# Changing a minibinder against anaphase-promoting complex subunit 5

The starting design is an 84-residue helical minibinder that lays its third helix across anaphase-promoting complex subunit 5 from the grasses (Poaceae), with its second helix alongside.

Target, possibly a single domain: MHAILSIGQQQALFWTIAAAEDMGTAQINGENPRDFLAGLSMNIGLDKFRAATLVCASVAARTRACFLQCWALEIQGKRAEALDELVKICRIHRVFPPEENSAEMEMVAGGLKKNLEVAERVHLLSLYRSACTTGVKTAAEALGLSSLDQ

Starting binder: MRRELRREVRRLLRQIVRSDDPEEMARLIRQLVQVVRRYRDEGDEDLEEIRVEVFKLAVRIVLFPDDSPEQIRRLFRELLDVVD

A model of the two together, with the target as the first chain:
Amino acid sequence: MHAILSIGQQQALFWTIAAAEDMGTAQINGENPRDFLAGLSMNIGLDKFRAATLVCASVAARTRACFLQCWALEIQGKRAEALDELVKICRIHRVFPPEENSAEMEMVAGGLKKNLEVAERVHLLSLYRSACTTGVKTAAEALGLSSLDQ
Amino acid sequence: MRRELRREVRRLLRQIVRSDDPEEMARLIRQLVQVVRRYRDEGDEDLEEIRVEVFKLAVRIVLFPDDSPEQIRRLFRELLDVVD
């Protein structure tokens, strides 16, 4: 019965209903997600500085996971799927742009260095450039390559 | 009051985890947010933990709108484990 609803349609329905009733001004339909999350934190009584910290941690965790998944797919020869993971990073950073030389991207770099050699991280940066037109400097920071401007 | 809040949150989470209908899940999640909002001014440590986890779920959904209903359900199961 419900096989026709896409995952994106299900999530949009969820947050459209919740946001429209609980926040009054928040809009999720291609809207400003930052304002939506700010409204949610206020409505549930979560301190705004703690909310910001949780967002930064989530951006870091997802950036790291997407780069690792991209590499795993790349070594399996699944180039198209690997590039899709990098597009997710671009979208995350467009929604929540890390500051230049941010602590959260430095944290990502620290984590990736434990799993990936410099040559592998350089390869990921070259794939990022082919998949995304923006955020190359932030991606380089996340990969621990900020002195390499390729 | 805290015990009643915890029971209400736990009840909603169990329903969300077992739901196979996305529209029902959305309605239940909205109810969960309304319950948490009702107590937004309270300094209860257990409530603060729930606020944090609900917010993390919202961030995940916003950042990865392509997550399947099964992936979303798993996140609520993890929250249920925290509340228990």
């Amino acid at each position: 019965m419900h096989a026709i609803l896409s995952i994106g349609q299900q999530q949009a329905l969820f947050w459209t209903i919740a946001a429209a009733e609980d926040m009054g001004t928040a809009q999720i339909n291609g809207e400003n997600p930052r304002d939506f999350l700010a409204g949610l934190s206020m409505n549930i009584g979560l301190d705004k500085f703690r909310a910001a910290t949780l967002v930064c941690a989530s951006v870091a965790a997802r950036t790291r996971a997407c780069f690792l998944q991209c590499w795993a797919l790349e070594i399996q020869g699944k180039r198209a799927e690997a590039l899709d993971e990098l597009v997710k990073i671009c979208r995350i950073h467009r929604v929540f742009p890390p500051e230049e030389n941010s602590a959260e991207m430095e944290m990502v770099a620290g984590g990736l260095k434990k799993n990936l050699e410099v040559a592998e991280r350089v390869h990921l940066l070259s794939l990022y450039r082919s998949a995304c037109t923006t955020g190359v400097k932030t991606a380089a920071e996340a990969l621990g390559l900020s002195s390499l401007d390729q | 009051m805290r015990r009643e809040l915890r029971r209400e949150v736990r009840r909603l989470l169990r329903q969300i985890v077992r739901s196979d209908d996305p529209e029902e899940m959305a309605r239940l999640i909205r109810q969960l947010v309304q319950v948490v909002r009702r107590y937004r001014d309270e300094g209860d440590e257990d409530l603060e933990e729930i606020r944090v986890e609900v917010f993390k779920l919202a961030v995940r959904i916003v950042l990865f709108p392509d997550d399947s209903p099964e992936q979303i359900r798993r996140l609520f199961r993890e929250l249920l484990d925290v509340v228990d």

On the third helix, Phe55 sits among target Leu37, Leu40, Leu46 and Leu54, Arg51 hydrogen-bonds to the backbone of target Ile44, and Glu48 forms a salt bridge with target Arg50.

All structures and effects here come from comparing computed models, not from measurement. Each mutant is built on the best design so far, the incumbent. Residues are the binder's unless marked as the target's.

## Glu48 to Asp, Arg51 to Asn, Pro69 to His

Carrying these changes, the modelled complex appears far less stable than the start. Asp and Asn may be too short to reach target Arg50 and Ile44, while Pro69 has little contact to lose. The mutant has no reliable pose to confirm this.

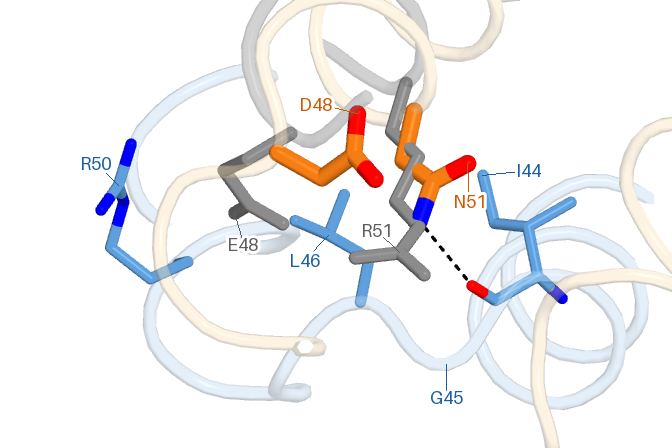
Arg51 to Asn and Glu48 to Asp near target Ile44 and Arg50, with old side chains gray, new ones orange and target residues blue. Throughout, dashed lines are the polar contacts of just the one model drawn; the discussion ignores those that don't recur across predictions.

## Lys56 to Leu, Ile61 to Gln, Val62 to Ile, Phe64 to Gln

The predicted effect is favorable, and this mutant becomes the incumbent. Leu56 gives target Leu54 a nonpolar partner, and as the binder shifts, Ile62 trades target Phe36 for Trp15 and Phe96. Gln61 swaps target Gln11 for Phe14, while Gln64 keeps only target Arg62. Better hydrophobic packing may contribute, as may Arg60 moving away from the like charge of target Arg62.

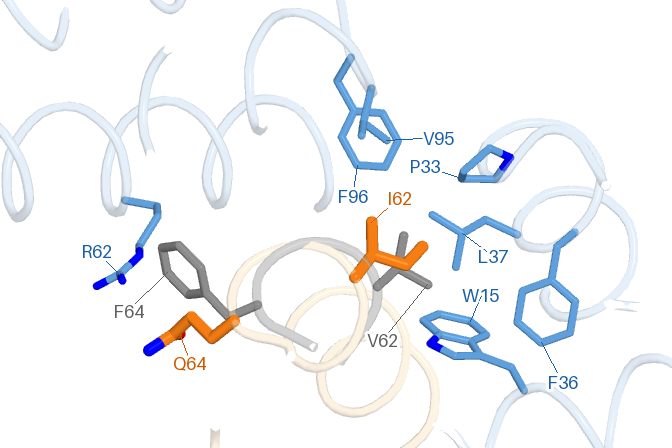
Val62 to Ile and Phe64 to Gln, with target Trp15, Phe36, Arg62 and Phe96.

## Arg30 to Lys, Phe55 to Trp, Pro65 to Ala

Should these changes be adopted, the target is expected to be held far more weakly. Trp55 keeps the phenylalanine's neighbors and adds a hydrogen bond to the backbone of target Ala51. Yet the binder moves, perhaps to fit the larger ring, and Lys30 lacks the arginine's packing against target Ile17 and Glu21.

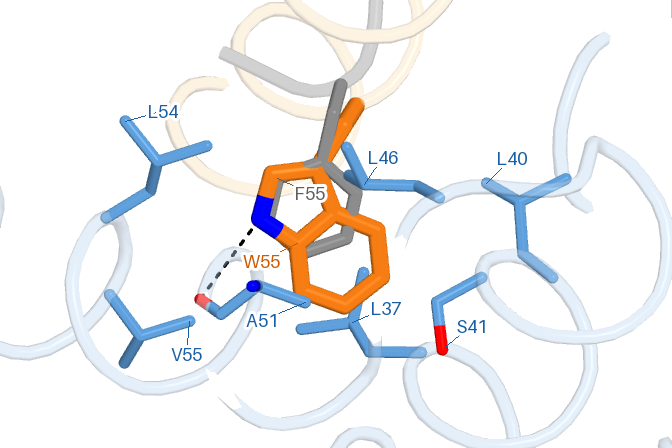
Phe55 to Trp among target Leu37, Leu40, Ala51 and Leu54.

## Val36 to Ala, Arg51 to Glu, Leu57 to Phe

If we introduce these changes, we see much looser predicted binding. No dependable pose emerges. Ala36 and Glu51 probably weaken the hold on target Ile44, since alanine is small and glutamate cannot donate arginine's hydrogen bond. Phe57 also adds bulk where leucine meets target Phe14.

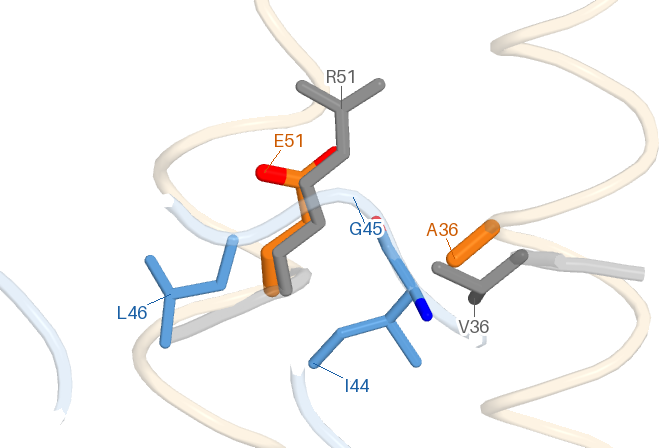
Arg51 to Glu and Val36 to Ala by target Ile44, Gly45 and Leu46.

## Glu48 to Thr, Arg51 to Phe

Once this pair is introduced, the computed interaction weakens sharply. The binder's placement becomes uncertain, but threonine has no charge to offer target Arg50, and a phenyl ring cannot replace the hydrogen bond to target Ile44.

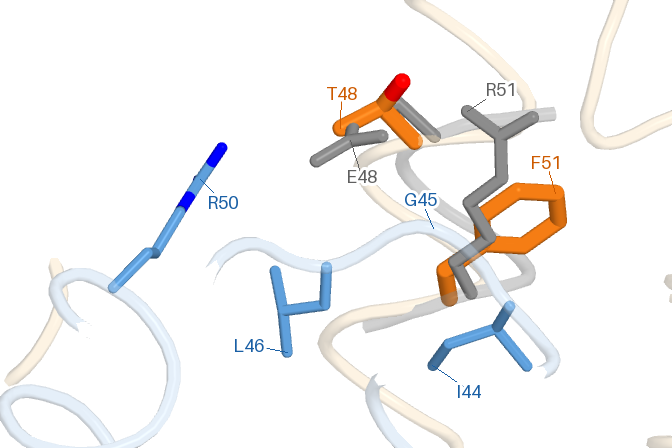
Arg51 to Phe and Glu48 to Thr near target Ile44 and Arg50.

## Pro22 to Lys, Arg40 to Leu, Leu56 to Asn

With these changes, the predicted complex looks less stable than the incumbent. In a shifted pose, Leu40 keeps target Ile44 but loses target Asn43, and Lys22 finds no lasting partner. Asn56 only grazes target Leu54, suggesting that a short polar side chain covers it poorly.

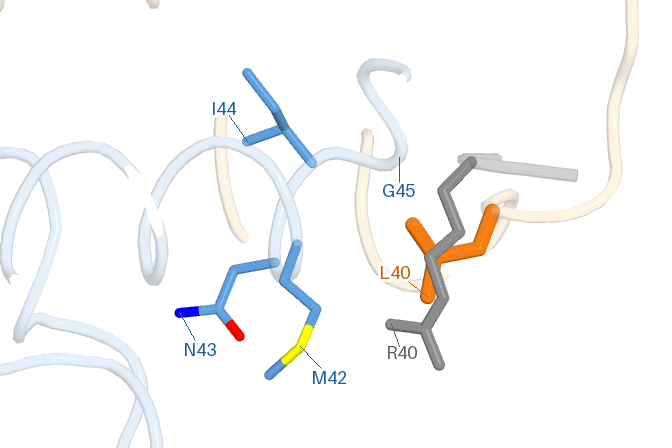
Arg40 to Leu beside target Asn43 and Ile44.

## Glu23 to Tyr, Ala26 to Ile, Phe55 to Gln

The computed effect is strongly unfavorable. No convincing pose remains, plausibly because polar Gln55 is a poor substitute for a ring among the target's leucines. Ile26 could also crowd target Leu13, which the alanine touches.

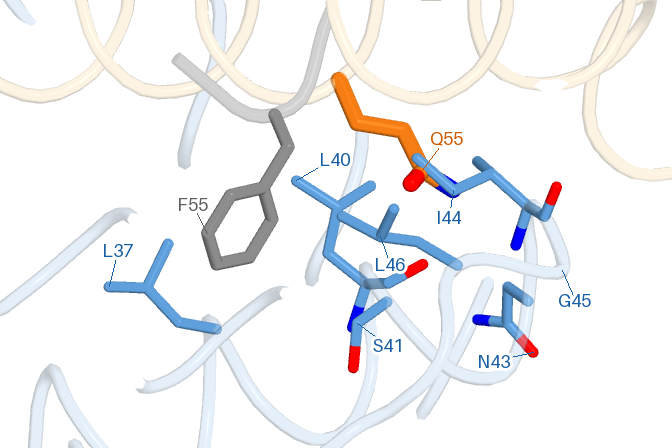
Phe55 to Gln, overlaid on the incumbent's pose, with target Leu37, Leu40 and Leu46.

## Glu23 to Leu, Arg40 to Lys

Should this pair be adopted, the target is predicted to be held about as tightly, so the incumbent stays. Lys40, long and positive like arginine, preserves the packing against target Asn43 and Ile44. Position 23 makes no consistent contact either way.

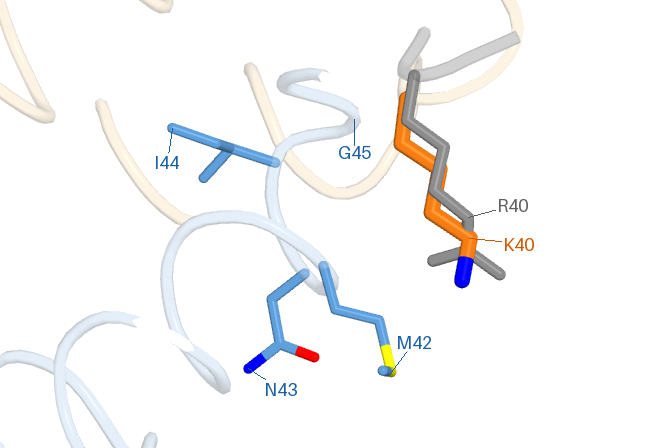
Arg40 to Lys beside target Asn43 and Ile44.

## Arg51 to Leu, Gln64 to Glu

If we make these changes, modelled binding becomes much looser. Glu64 gains a salt bridge with target Arg62, but Leu51, though still touching target Ile44, cannot hydrogen-bond to its backbone. The binder shifts, and Val36 and Arg40 both leave that isoleucine. These losses seem to outweigh the new charge pair.

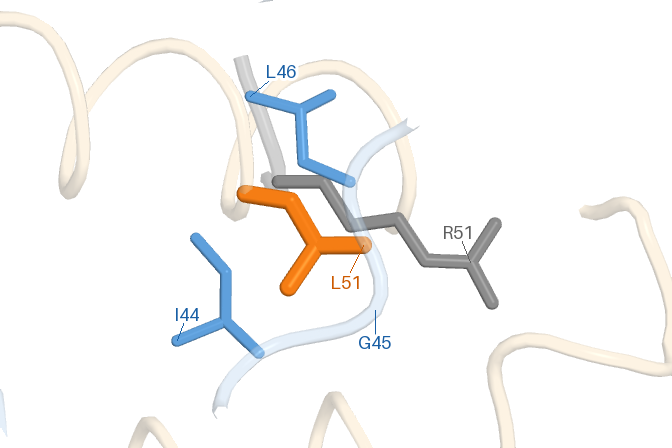
Arg51 to Leu by target Ile44, Gly45 and Leu46.

## Arg40 to Trp, Val52 to Leu, Ala58 to Val

Once these changes are in, the predicted interaction weakens greatly. Each adds bulk at an existing contact: position 40 at target Asn43 and Ile44, 52 at target Leu54, and 58 at target Phe14. Crowding is plausible, though there is no trustworthy pose to inspect.

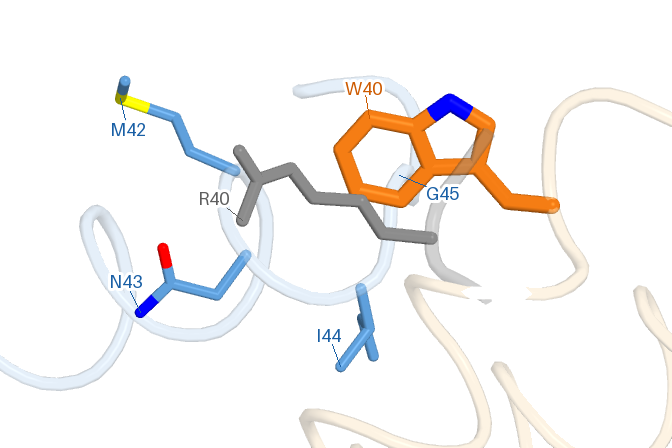
Arg40 to Trp beside target Asn43 and Ile44.

## Val52 to Phe, Val54 to Thr

Carrying this pair, the modelled complex appears far less stable than the incumbent. Phe52 still meets target Leu54, Thr54 rests more fully against target Ile44, and the binder moves. These contacts do not explain the drop.

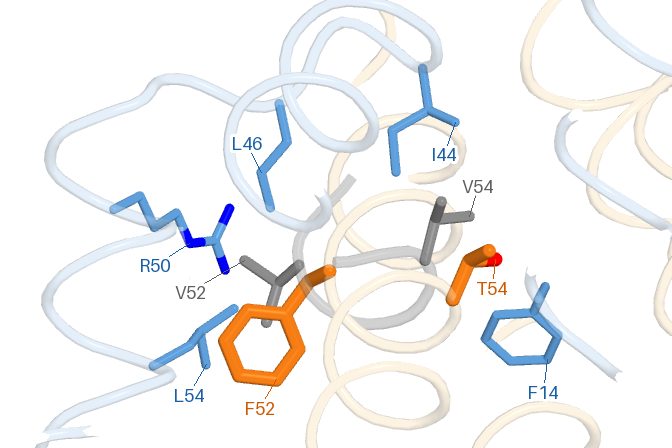
Val52 to Phe and Val54 to Thr, with target Ile44 and Leu54.

## Gln34 to Leu, Arg37 to Met

The predicted effect is about neutral, and neither change is kept. Leu34 gives up a hydrogen bond with target Glu21 and touches target Gln11, while Met37 adds target Ile7 and Ile44 to its neighbors. New packing may offset the lost bond.

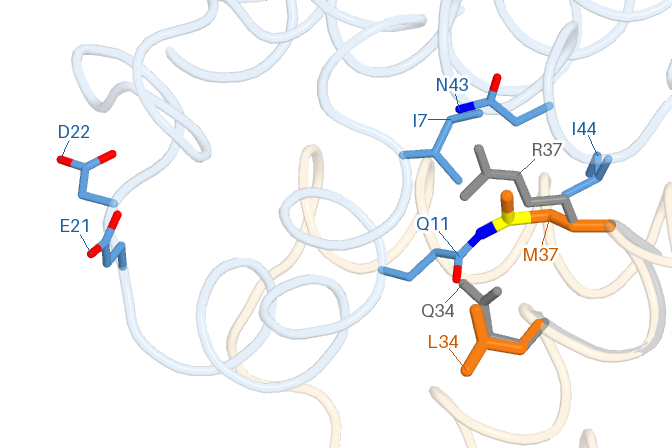
Arg37 to Met and Gln34 to Leu, with target Gln11, Glu21, Asn43 and Ile44.

## Val36 to Leu, Val59 to Thr

Should these changes be adopted, the target is expected to be held more tightly, so both join the incumbent. Leu36 stays on target Ile44, and Thr59 reaches target Val55 as well as Leu37. Nearby, Leu63 gains target Val59, and Gln64 hydrogen-bonds to target Arg62. The benefit may be spread over these small adjustments.

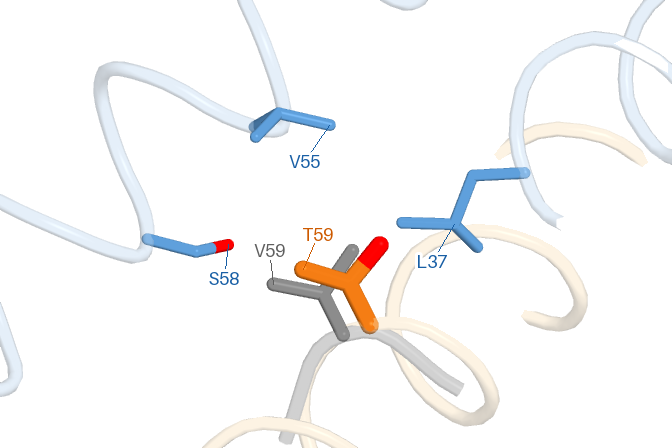
Binder Val59 to Thr near target Leu37, Val55 and Ser58.

## Leu36 to Tyr, Phe55 to Met, Gln61 to Arg, Ile72 to Arg

If we introduce this set, we see far looser computed binding. The mutant cannot be placed reliably. Flexible Met55 may fill the leucine-lined pocket less well than a ring, while Tyr36 and Arg61 enlarge side chains already touching target Ile44 and Phe14.

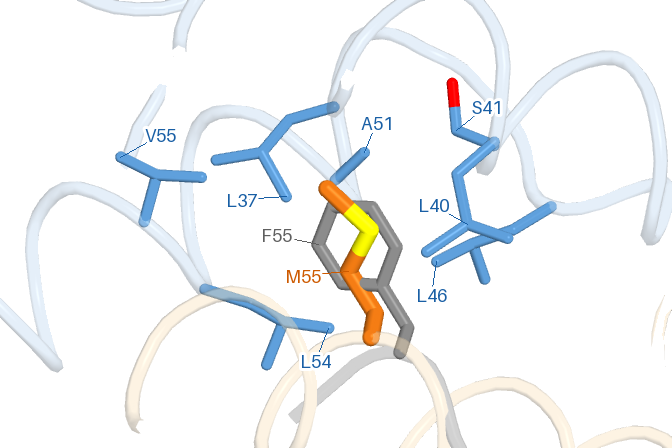
Phe55 to Met among target Leu37, Leu40, Leu46 and Leu54.

## Leu12 to Val, Ile29 to Gln, Arg37 to His

Once these changes are introduced, the modelled interaction strengthens, and the mutant becomes the incumbent. His37 replaces packing against target Asn43 with a hydrogen bond to its backbone, and Val33 now meets target Leu40. These gains may outweigh the loss of Ile29's contact with target Phe14 and of Gln64's hydrogen bond. Position 12 has no lasting target contact.

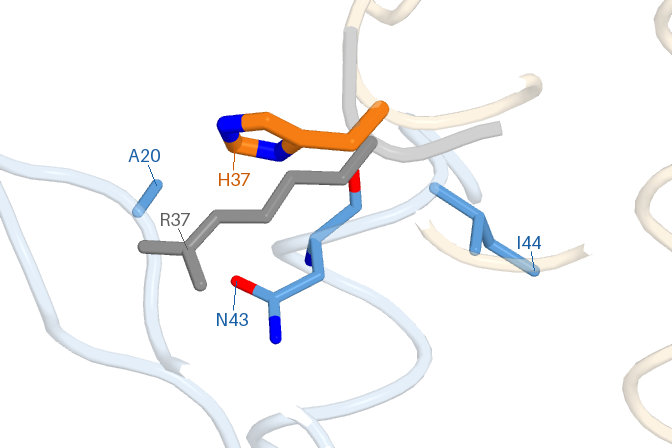
Arg37 to His near target Asn43 and Ile44.

## Arg40 to Leu, Glu48 to Tyr, Phe55 to Leu, Pro65 to Asn

Carrying this set, the predicted complex appears far less stable than the incumbent. Its pose is unresolved. Positions 40 and 65 now contribute little contact, so suspicion falls on Tyr48, which cannot form the salt bridge to target Arg50, and Leu55, which may underfill the pocket.

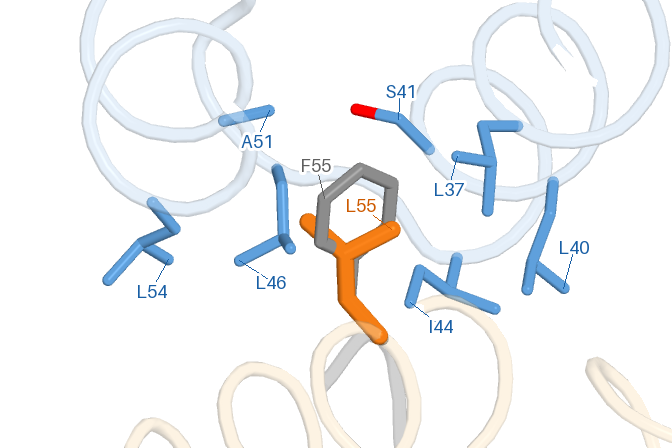
Phe55 to Leu among target Leu37, Leu40, Leu46 and Leu54.

## Val33 to Gly, Leu36 to Lys, Glu48 to Leu

The modelled effect is strongly unfavorable. Gly33 removes the side chain covering target Leu40 and may loosen the helix, Lys36 brings charge toward target Ile44, and Leu48 cannot pair with target Arg50. Without a credible pose, any of them could be responsible.

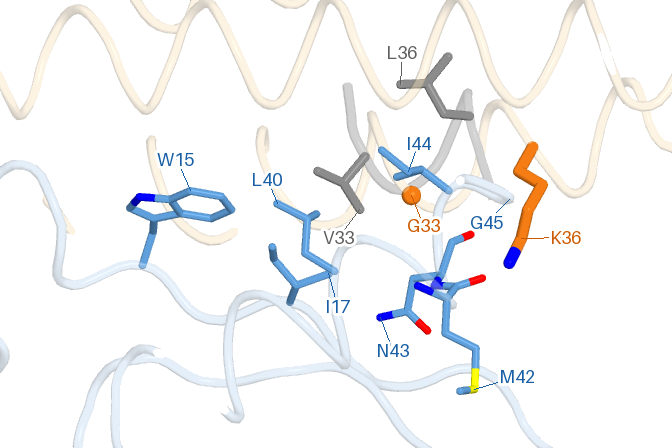
Val33 to Gly and Leu36 to Lys, overlaid on the incumbent's pose, with target Leu40 and Ile44.

## What this target wants from a binder

The best design, predicted to bind far better than the start, combines Leu12 to Val, Ile29 to Gln, Val36 to Leu, Arg37 to His, Lys56 to Leu, Val59 to Thr, Ile61 to Gln, Val62 to Ile and Phe64 to Gln.

Final binder: MRRELRREVRRVLRQIVRSDDPEEMARLQRQLVQVLHRYRDEGDEDLEEIRVEVFLLATRQILQPDDSPEQIRRLFRELLDVVD

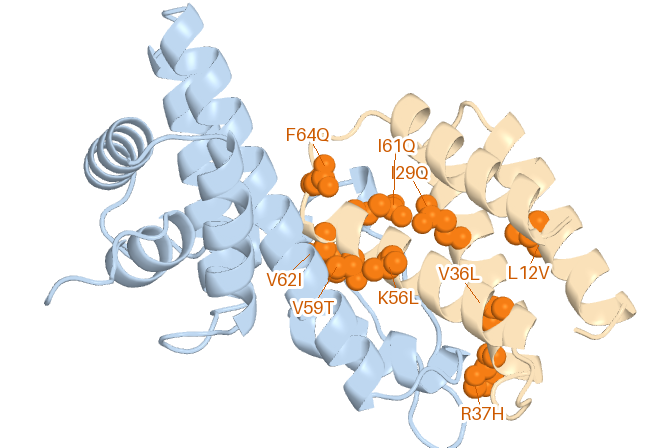
The final complex, with the target pale blue, the binder pale orange and side chains that differ from the start as orange spheres.

The predictions favor keeping Phe55 in the target's hydrophobic pocket, Arg51 as a long hydrogen-bond donor to the backbone of target Ile44, and Glu48 opposite target Arg50. Every mutant altering one of these fares far worse, although none is changed alone.

Around them, the models prefer medium-sized nonpolar side chains: Val33 on target Leu40, Leu36 on target Ile44, Val52 and Leu56 on target Leu54, and Ile62 and Leu63 by target Phe96. His37 and Thr59 show that polar groups can also fit, and position 40 tolerates lysine as well as arginine.

The predictions argue against resizing position 55, enlarging Val52, or giving up the backbone hydrogen bond of Arg51 for a salt bridge elsewhere.